# Fitting a nanobody to a helix-and-loop surface of cytidylate kinase

A surface that mixes nonpolar side chains, charged groups and exposed backbone sets a binder two tasks: to cover the greasy parts, and to replace the hydrogen bonds to water that the polar parts lose on burial. Here that surface belongs to cytidylate kinase from candidate division WS6 bacterium 34_10, and the binder is a nanobody. All structures and binding effects described are computed, not measured.

Target sequence: MERKERDSSKGYLFVVGGPGGSGCSVISRMLAKRFNLRLIYAGKLFRDAVRKRGYEDFEDFYTSSNKESLLDLDREVDRRLIQESNGQDLLFDSKAFAGIAHIKDIPCTVRIWLTASLNVRALRHLGKQEVEGKGFFERFRMYMRERKNLKKRWKLDKERYFKLYGVDYTKPELYNDIVIDSSNMNEEETFNLILKKLENGQYLKK

Starting nanobody: DVQLQASGGGSVQAGGSLRLSCVASQNILSFPHMGWYRQVPGSQRERVALITAVQGFYAGSVEGRFTISRDNAKNSIYLQMNNLKPEDSAVYYCRAYGSGSYWGQGTQVTVSS

Predicted structure:
């Protein structure tokens, strides 16, 4: 195998990523609990760094700053994740880290990519409580708006990481050991499939 | 069906330079990444350099001494190896990352002290 192996004395490093609405946050929590891993959300690091710069959120920062400032923020978060990867028994919930690990030859226990159709991602991201009690046409309009927003955000994410590193997120199999389309599965089914693939691939050699 | 042909290996004294070439049978723009690996007998292959559409990345042991580059018109990538050391002696392989993983045949680099 051509990939550098993780120092066994550091235990596991899991990486979970995917476009918004793919179920990454839920799966990350389930895996971190199952394997007793310290969970680091790259999104939280990013939001904290945005607020530290005096902006309210991603949208405020994105509309108020230039692309080079956004790339500097990405580099800062990426540097912190690289530094953290030397720690014990970790799970990174990060869209970017599998690509970064591939690019910089950083050893991981396993890299997992979750995807789903844009339609499914929009329904999941919109949430049941937000649409409860609304009529059919209002629910459809909310869904279409969410779909448009997810598509726009994913395009921006792909463009940023391609510009930074040349990472092609249209081909997640280049960077990940396990790629799962969860369009037709709930969280428990997705989690159980991941467990099966972890066993079959013999990634857990402790 | 992707074929990669590596060349440019040889013998050189420590402190010398070599340039490895890897020619692909198809347009290298179709590969998001390409790279160079090396292998010493009895060891696993290790990556020494990777090139993306935007830049090169290097192993710590060769950074500052090796430069990966690409020439899209010639369907080729290169590894310029400067200030060579005896520990750089290995068989060098090029690799392309696409729908699968594709490897070239090796080219021997020998650095004598």
């Amino acid at each position: 195998m051509e990939r550098k192996e993780r120092d066994s004395s550091k235990g596991y490093l899991f990486v979970v990523g995917g476009p918004g609405g793919s179920g990454c946050s839920v799966i990350s929590r389930m895996l971190a609990k199952r394997f007793n891993l310290r969970l680091i959300y790259a999104g939280k690091l990013f939001r904290d760094a945005v607020r530290k710069r005096g902006y309210e959120d991603f949208e405020d920062f994105y509309t108020s700053s230039n692309k080079e400032s956004l790339l500097d923020l990405d580099r800062e978060v990426d540097r912190r994740l690289i530094q953290e990867s030397n720690g014990q028994d970790l799970l990174f919930d990060s869209k970017a880290f599998a690509g970064i690990a591939h690019i910089k030859d950083i050893p991981c226990t396993v890299r997992i990519w979750l995807t789903a159709s844009l339609n499914v991602r929009a329904l999941r991201h919109l949430g049941k409580q937000e649409v409860e009690g609304k009529g059919f046409f209002e629910r459809f309009r909310m869904y279409m708006r969410e779909r448009k927003n997810l598509k726009k955000r994913w395009k921006l994410d792909k463009e940023r990481y391609f510009k930074l590193y040349g990472v092609d997120y249209t081909k997640p199999e280049l960077y990940n050991d396990i790629v799962i389309d969860s369009s037709n599965m709930n969280e428990e089914e997705t989690f159980n499939l991941i467990l099966k693939k972890l066993e079959n691939g013999q990634y857990l050699k402790k | 069906d992707v074929q990669l042909q590596a060349s440019g290996g040889g013998s050189v004294q420590a402190g010398g330079s070599l340039r490895l070439s890897c020619v692909a049978s198809q347009n290298i723009l179709s590969f998001p990444h390409m790279g160079w690996y090396r292998q010493v007998p009895g060891s696993q292959r290790e990556r020494v350099a990777l090139i993306t559409a935007v830049q090169g990345f290097y192993a710590g042991s060769v950074e500052g001494r090796f430069t990966i580059s690409r020439d899209n018109a010639k369907n080729s990538i290169y590894l310029q190896m400067n200030n060579l050391k005896p520990e750089d002696s290995a068989v060098y392989y090029c690799r392309a990352y696409g729908s699968g993983s594709y490897w070239g045949q090796g080219t021997q680099v020998t650095v004598s002290s």

Numbering is sequential along each chain and follows no antibody scheme. At the start, the nanobody's CDR2 lies against target I103 and the stretch from F162 to G166, CDR1 meets target L174 and Y175, and CDR3 reaches target H102. Each trial changes the incumbent, the best design so far.

## The contacts around target I103

Trial 1 makes L50H in CDR2, where the leucine packs against target I103. The variant is predicted to bind more weakly. H50 touches both I103 and H102, and binder H33 also reaches H102, but a polar ring is probably a poorer partner for isoleucine than leucine is.

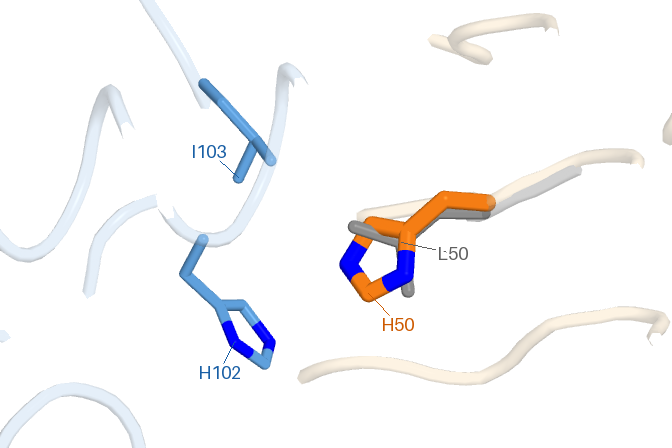
L50H beside target H102 and I103, with the old side chain gray, the new one orange and target residues blue, as in all the close-ups. Dashes in these pictures mark polar contacts in a single prediction; the text goes by what most predictions agree on, which may be fewer bonds.

In trial 2, F57S removes a CDR2 ring that rests on target I103 and Y165. It scores far below the incumbent. No reliable binding arrangement emerges, which suggests that the interface depends on nonpolar bulk that serine cannot supply.

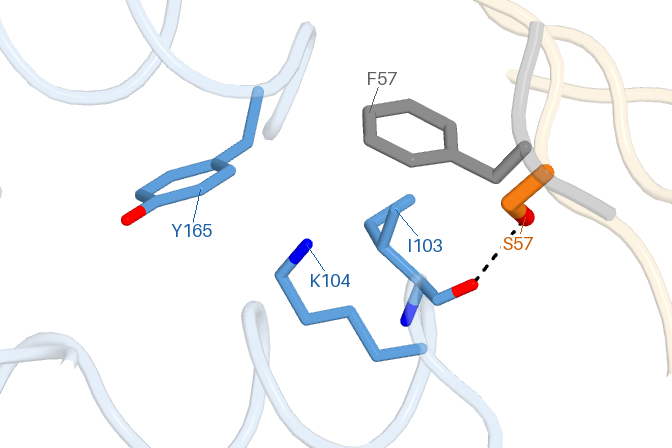
F57S with target I103, K104 and Y165.

## The base of CDR3

Trial 3 introduces R95K at a binder arginine that only grazes target E2. The change is computed to be favorable, and K95 joins the incumbent. Lysine keeps the positive charge and brushes target M1 and E2, contacts too faint to explain the gain.

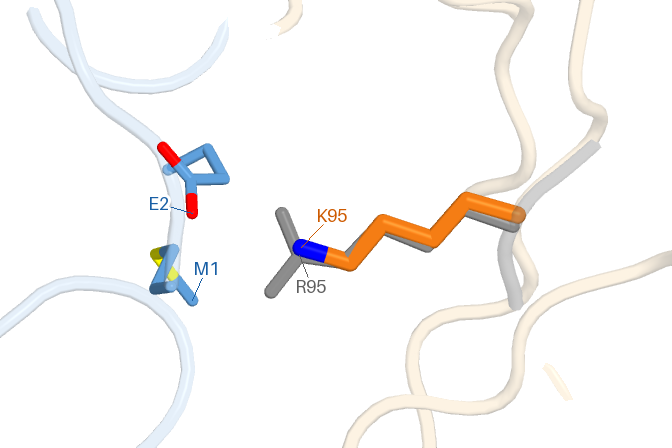
R95K near target M1 and E2.

## CDR2 along the target backbone, and the CDR1 rim

Binder T52 hydrogen-bonds to the backbone of target Y165 and packs against Y165 and G166. Trial 4 replaces it through T52I, which scores far below the incumbent. The complex can no longer be modelled with confidence. Isoleucine keeps the branching but is larger and has no hydroxyl, so it may crowd the backbone while leaving it without a polar partner.

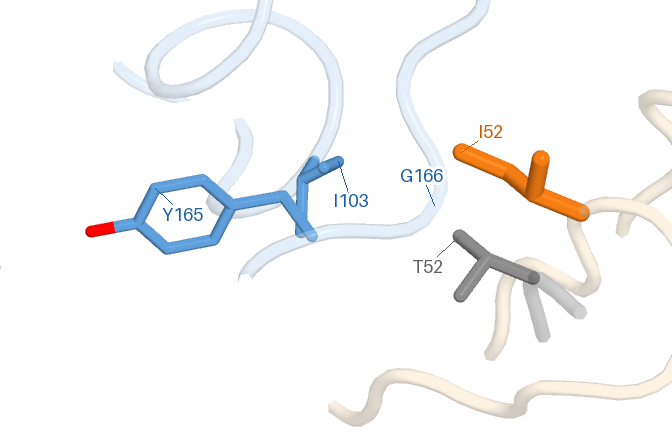
T52I with target I103, Y165 and G166.

Trial 5, V54Q, alters a CDR2 valine that also lies on target Y165 and G166. This is predicted to destabilize the complex. Glutamine merely skims F162 and G166, while binder T52 loses its hydrogen bond and binder A53 its packing on target F162. The compact valine seems to help seat its neighbors.

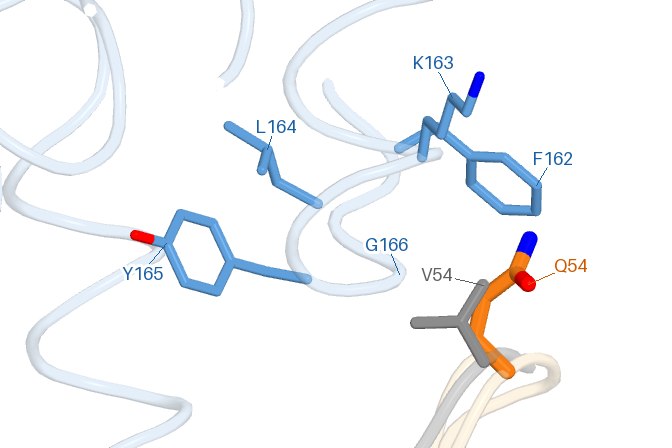
V54Q along target F162 through G166.

Trial 6 swaps the same valine, with its Y165 and G166 contacts, for an aromatic residue: V54Y. The result is computed to be unfavorable. Tyrosine packs on target K163 instead, and binder P32 picks up target D168. However, the T52 bond and A53 packing disappear again, along with the bond from binder Q55 to the target L164 backbone. Both larger residues appear to unseat the loop.

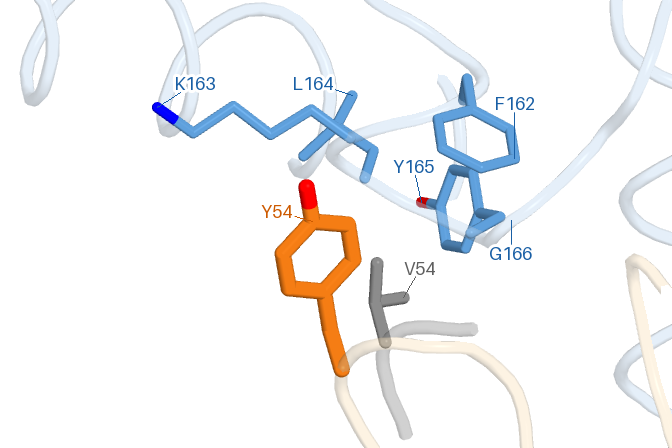
V54Y along target F162 through G166.

In CDR1, S30 makes only glancing contact with target K171, and trial 7 tests S30K. Predicted binding is essentially unchanged, so serine stays. The lysine finds no lasting partner and probably faces solvent.

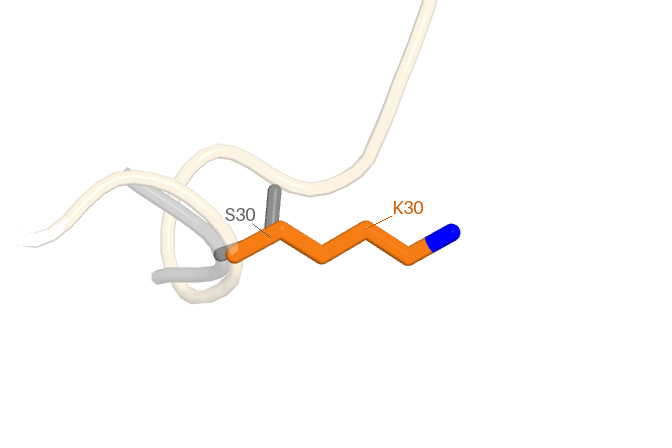
S30K, with no target residue close enough to be drawn.

Trial 8 takes the methyl group off the threonine that bonds to target Y165 and packs on Y165 and G166. This variant, T52S, is predicted to bind more weakly. Serine keeps the backbone bond and the G166 contact, and binder H33 gains target H102, but the packing on Y165 is gone. That hydrogen bond alone is apparently insufficient.

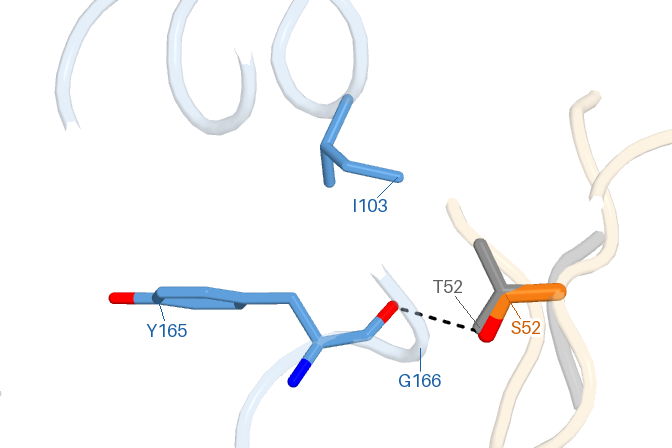
T52S with target I103, Y165 and G166.

## CDR3 at target H102

Trial 9 makes Y97E, replacing a CDR3 tyrosine that leans on target H102. It is predicted to stabilize the complex, and E97 is carried forward alongside K95. Glutamate hydrogen-bonds to H102. A carboxylate is a good acceptor for a histidine NH, with added attraction if the ring is protonated, which may be why it outdoes simple packing.

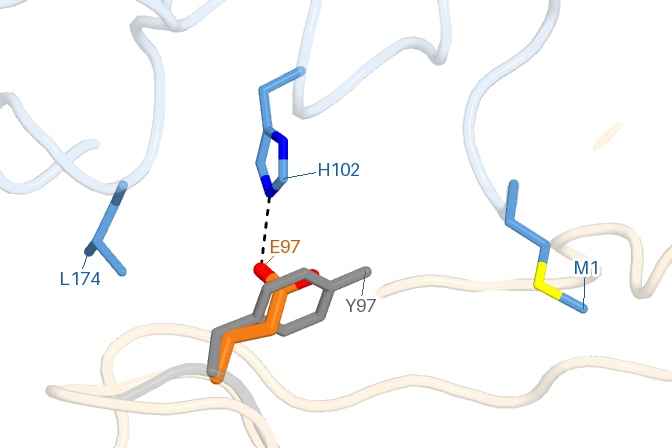
Y97E with target M1, H102 and L174.

## Around target Y165 and L174

Trial 10 tries T52N at the threonine lying against target Y165 and G166. It scores level with the incumbent, which keeps T52. Asparagine bonds to the backbone of both residues and packs on G166, while binder V54 loses contact with Y165. The extra bond may make up for lost packing, a compensation that serine lacks.

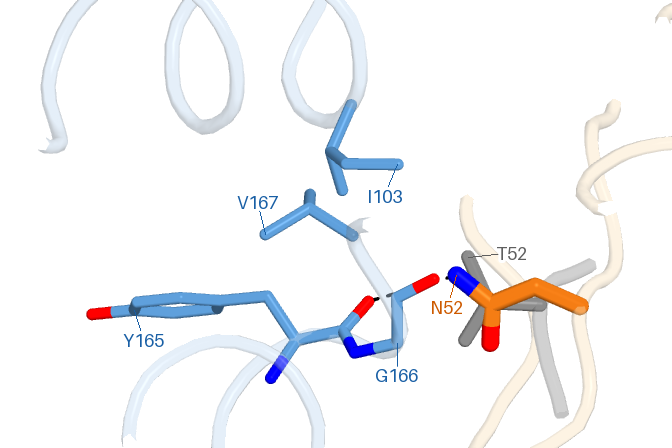
T52N with target I103, Y165, G166 and V167.

Q55V, in trial 11, replaces the CDR2 glutamine that bonds to the backbone of target L164. The change is computed to be unfavorable. Valine packs on Y165 and binder F57 gains target K104, but these contacts apparently do not repay the missing hydrogen bond.

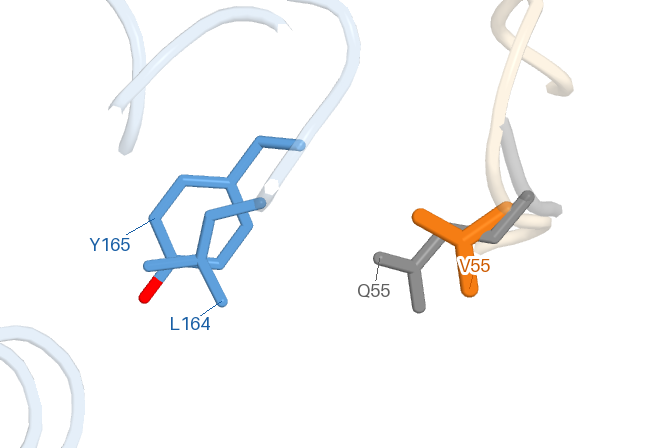
Q55V beside target L164 and Y165.

Trial 12 adds a hydroxyl to the ring resting on target I103 and Y165, giving F57Y. Predicted binding hardly moves, and phenylalanine is retained. Tyrosine still covers I103 but exchanges packing on Y165 for a bond to its backbone, seemingly an even trade.

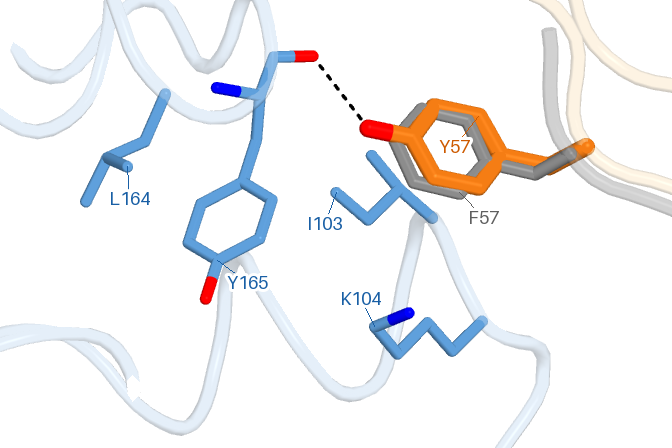
F57Y with target I103, K104, L164 and Y165.

In trial 13, G98L puts a side chain on a CDR3 glycine that just reaches target L174. The variant scores about the same as the incumbent and is not adopted. Leucine only brushes K171 and L174, so it probably buries little useful surface.

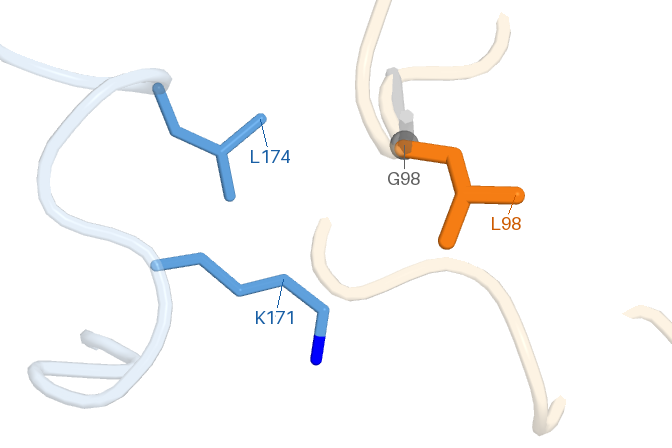
G98L near target K171 and L174.

Trial 14 enlarges the ring over target I103 and Y165 with F57W. The change is computed to be roughly neutral, so F57 remains. Tryptophan keeps both contacts and adds K104, while binder Q55 loses its bond to target L164. Gain and loss may cancel.

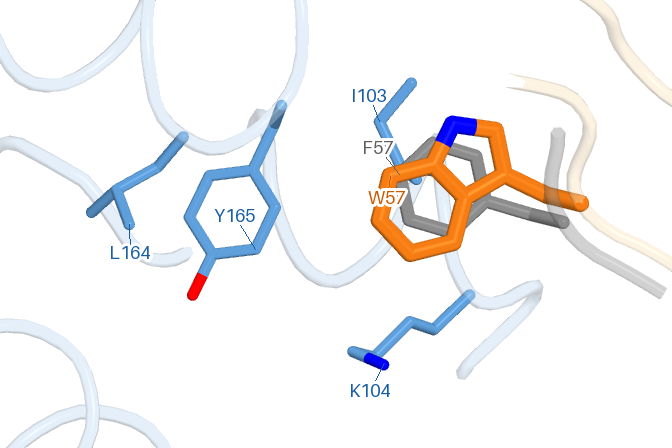
F57W with target I103, K104, L164 and Y165.

Trial 15 combines F57W with E97Q, changing both the ring on target I103 and Y165 and the glutamate bonded to target H102. The pair is predicted to bind far more weakly. W57 packs on I103 and Y165, Q97 still bonds to H102, and the Q55 bond is again absent. Since F57W alone is neutral, suspicion falls on E97Q and its loss of charge. Glutamine is tested only alongside tryptophan, though, so the changes could be acting together.

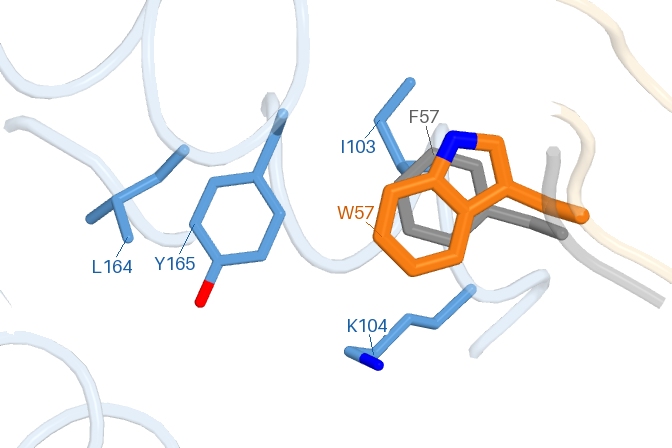
The F57W change of this pair, with target I103, K104, L164 and Y165.

Trial 16 pairs P32V in CDR1 with S99G in CDR3. The proline packs on target L174, and the serine has no consistent target contact. Together the changes score above the incumbent, and both are kept. V32 packs on target D168 and K171 as well as L174, G99 grazes K171, and binder E97 now also touches L174. Valine may cover this patch better, or glycine may let CDR3 settle closer, but neither is tested alone.

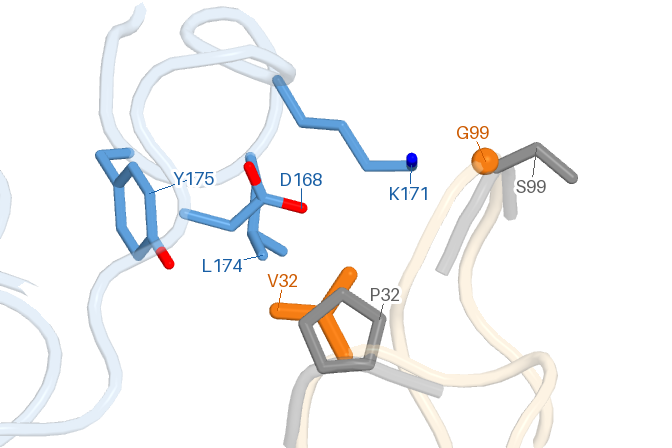
P32V and S99G with target D168, K171, L174 and Y175.

## The resulting complex

The best design carries P32V, R95K, Y97E and S99G. It scores far above the starting nanobody, and its interface is predicted with confidence.

Final nanobody: DVQLQASGGGSVQAGGSLRLSCVASQNILSFVHMGWYRQVPGSQRERVALITAVQGFYAGSVEGRFTISRDNAKNSIYLQMNNLKPEDSAVYYCKAEGGGSYWGQGTQVTVSS

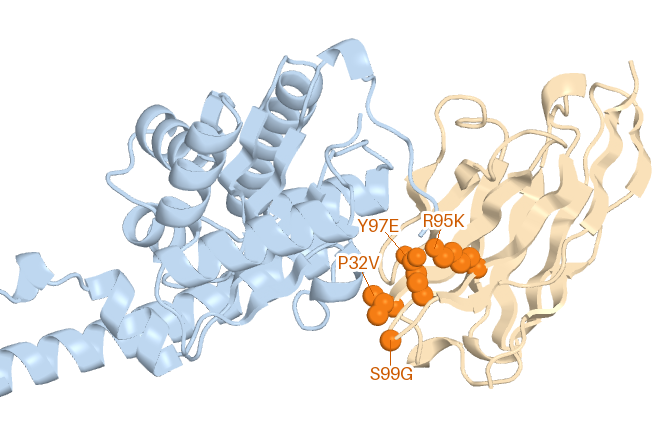
The whole final complex, with the target pale blue, the binder pale orange and the side chains that differ from the start as orange spheres.

## What this target asks of a binder

The predictions favor a CDR2 that combines close packing with hydrogen bonds to target backbone. Binder position 57 needs an aromatic ring over target I103 and Y165, with F, Y and W about equal, and position 50 prefers leucine to histidine against I103. Position 52 suits threonine or asparagine bonded to the Y165 backbone. A compact valine fits at 54, and glutamine at 55 reaches the L164 backbone.

Beyond CDR2, the predictions favor glutamate at binder position 97 facing target H102, lysine at 95, and V32 against the L174 patch in combination with G99. Binder H33 bonds to target Y175, binder R47 to the backbone of target H102 and I103, and binder A53 packs on target F162, but none of these is varied, so their importance is untested.

The changes to avoid, by these calculations, are removing the ring at 57, placing isoleucine or serine at 52, enlarging 54, giving up the polar side chain at 55, and neutralizing 97, at least alongside W57. The larger side chains tried at 30 and 98 bring no predicted benefit.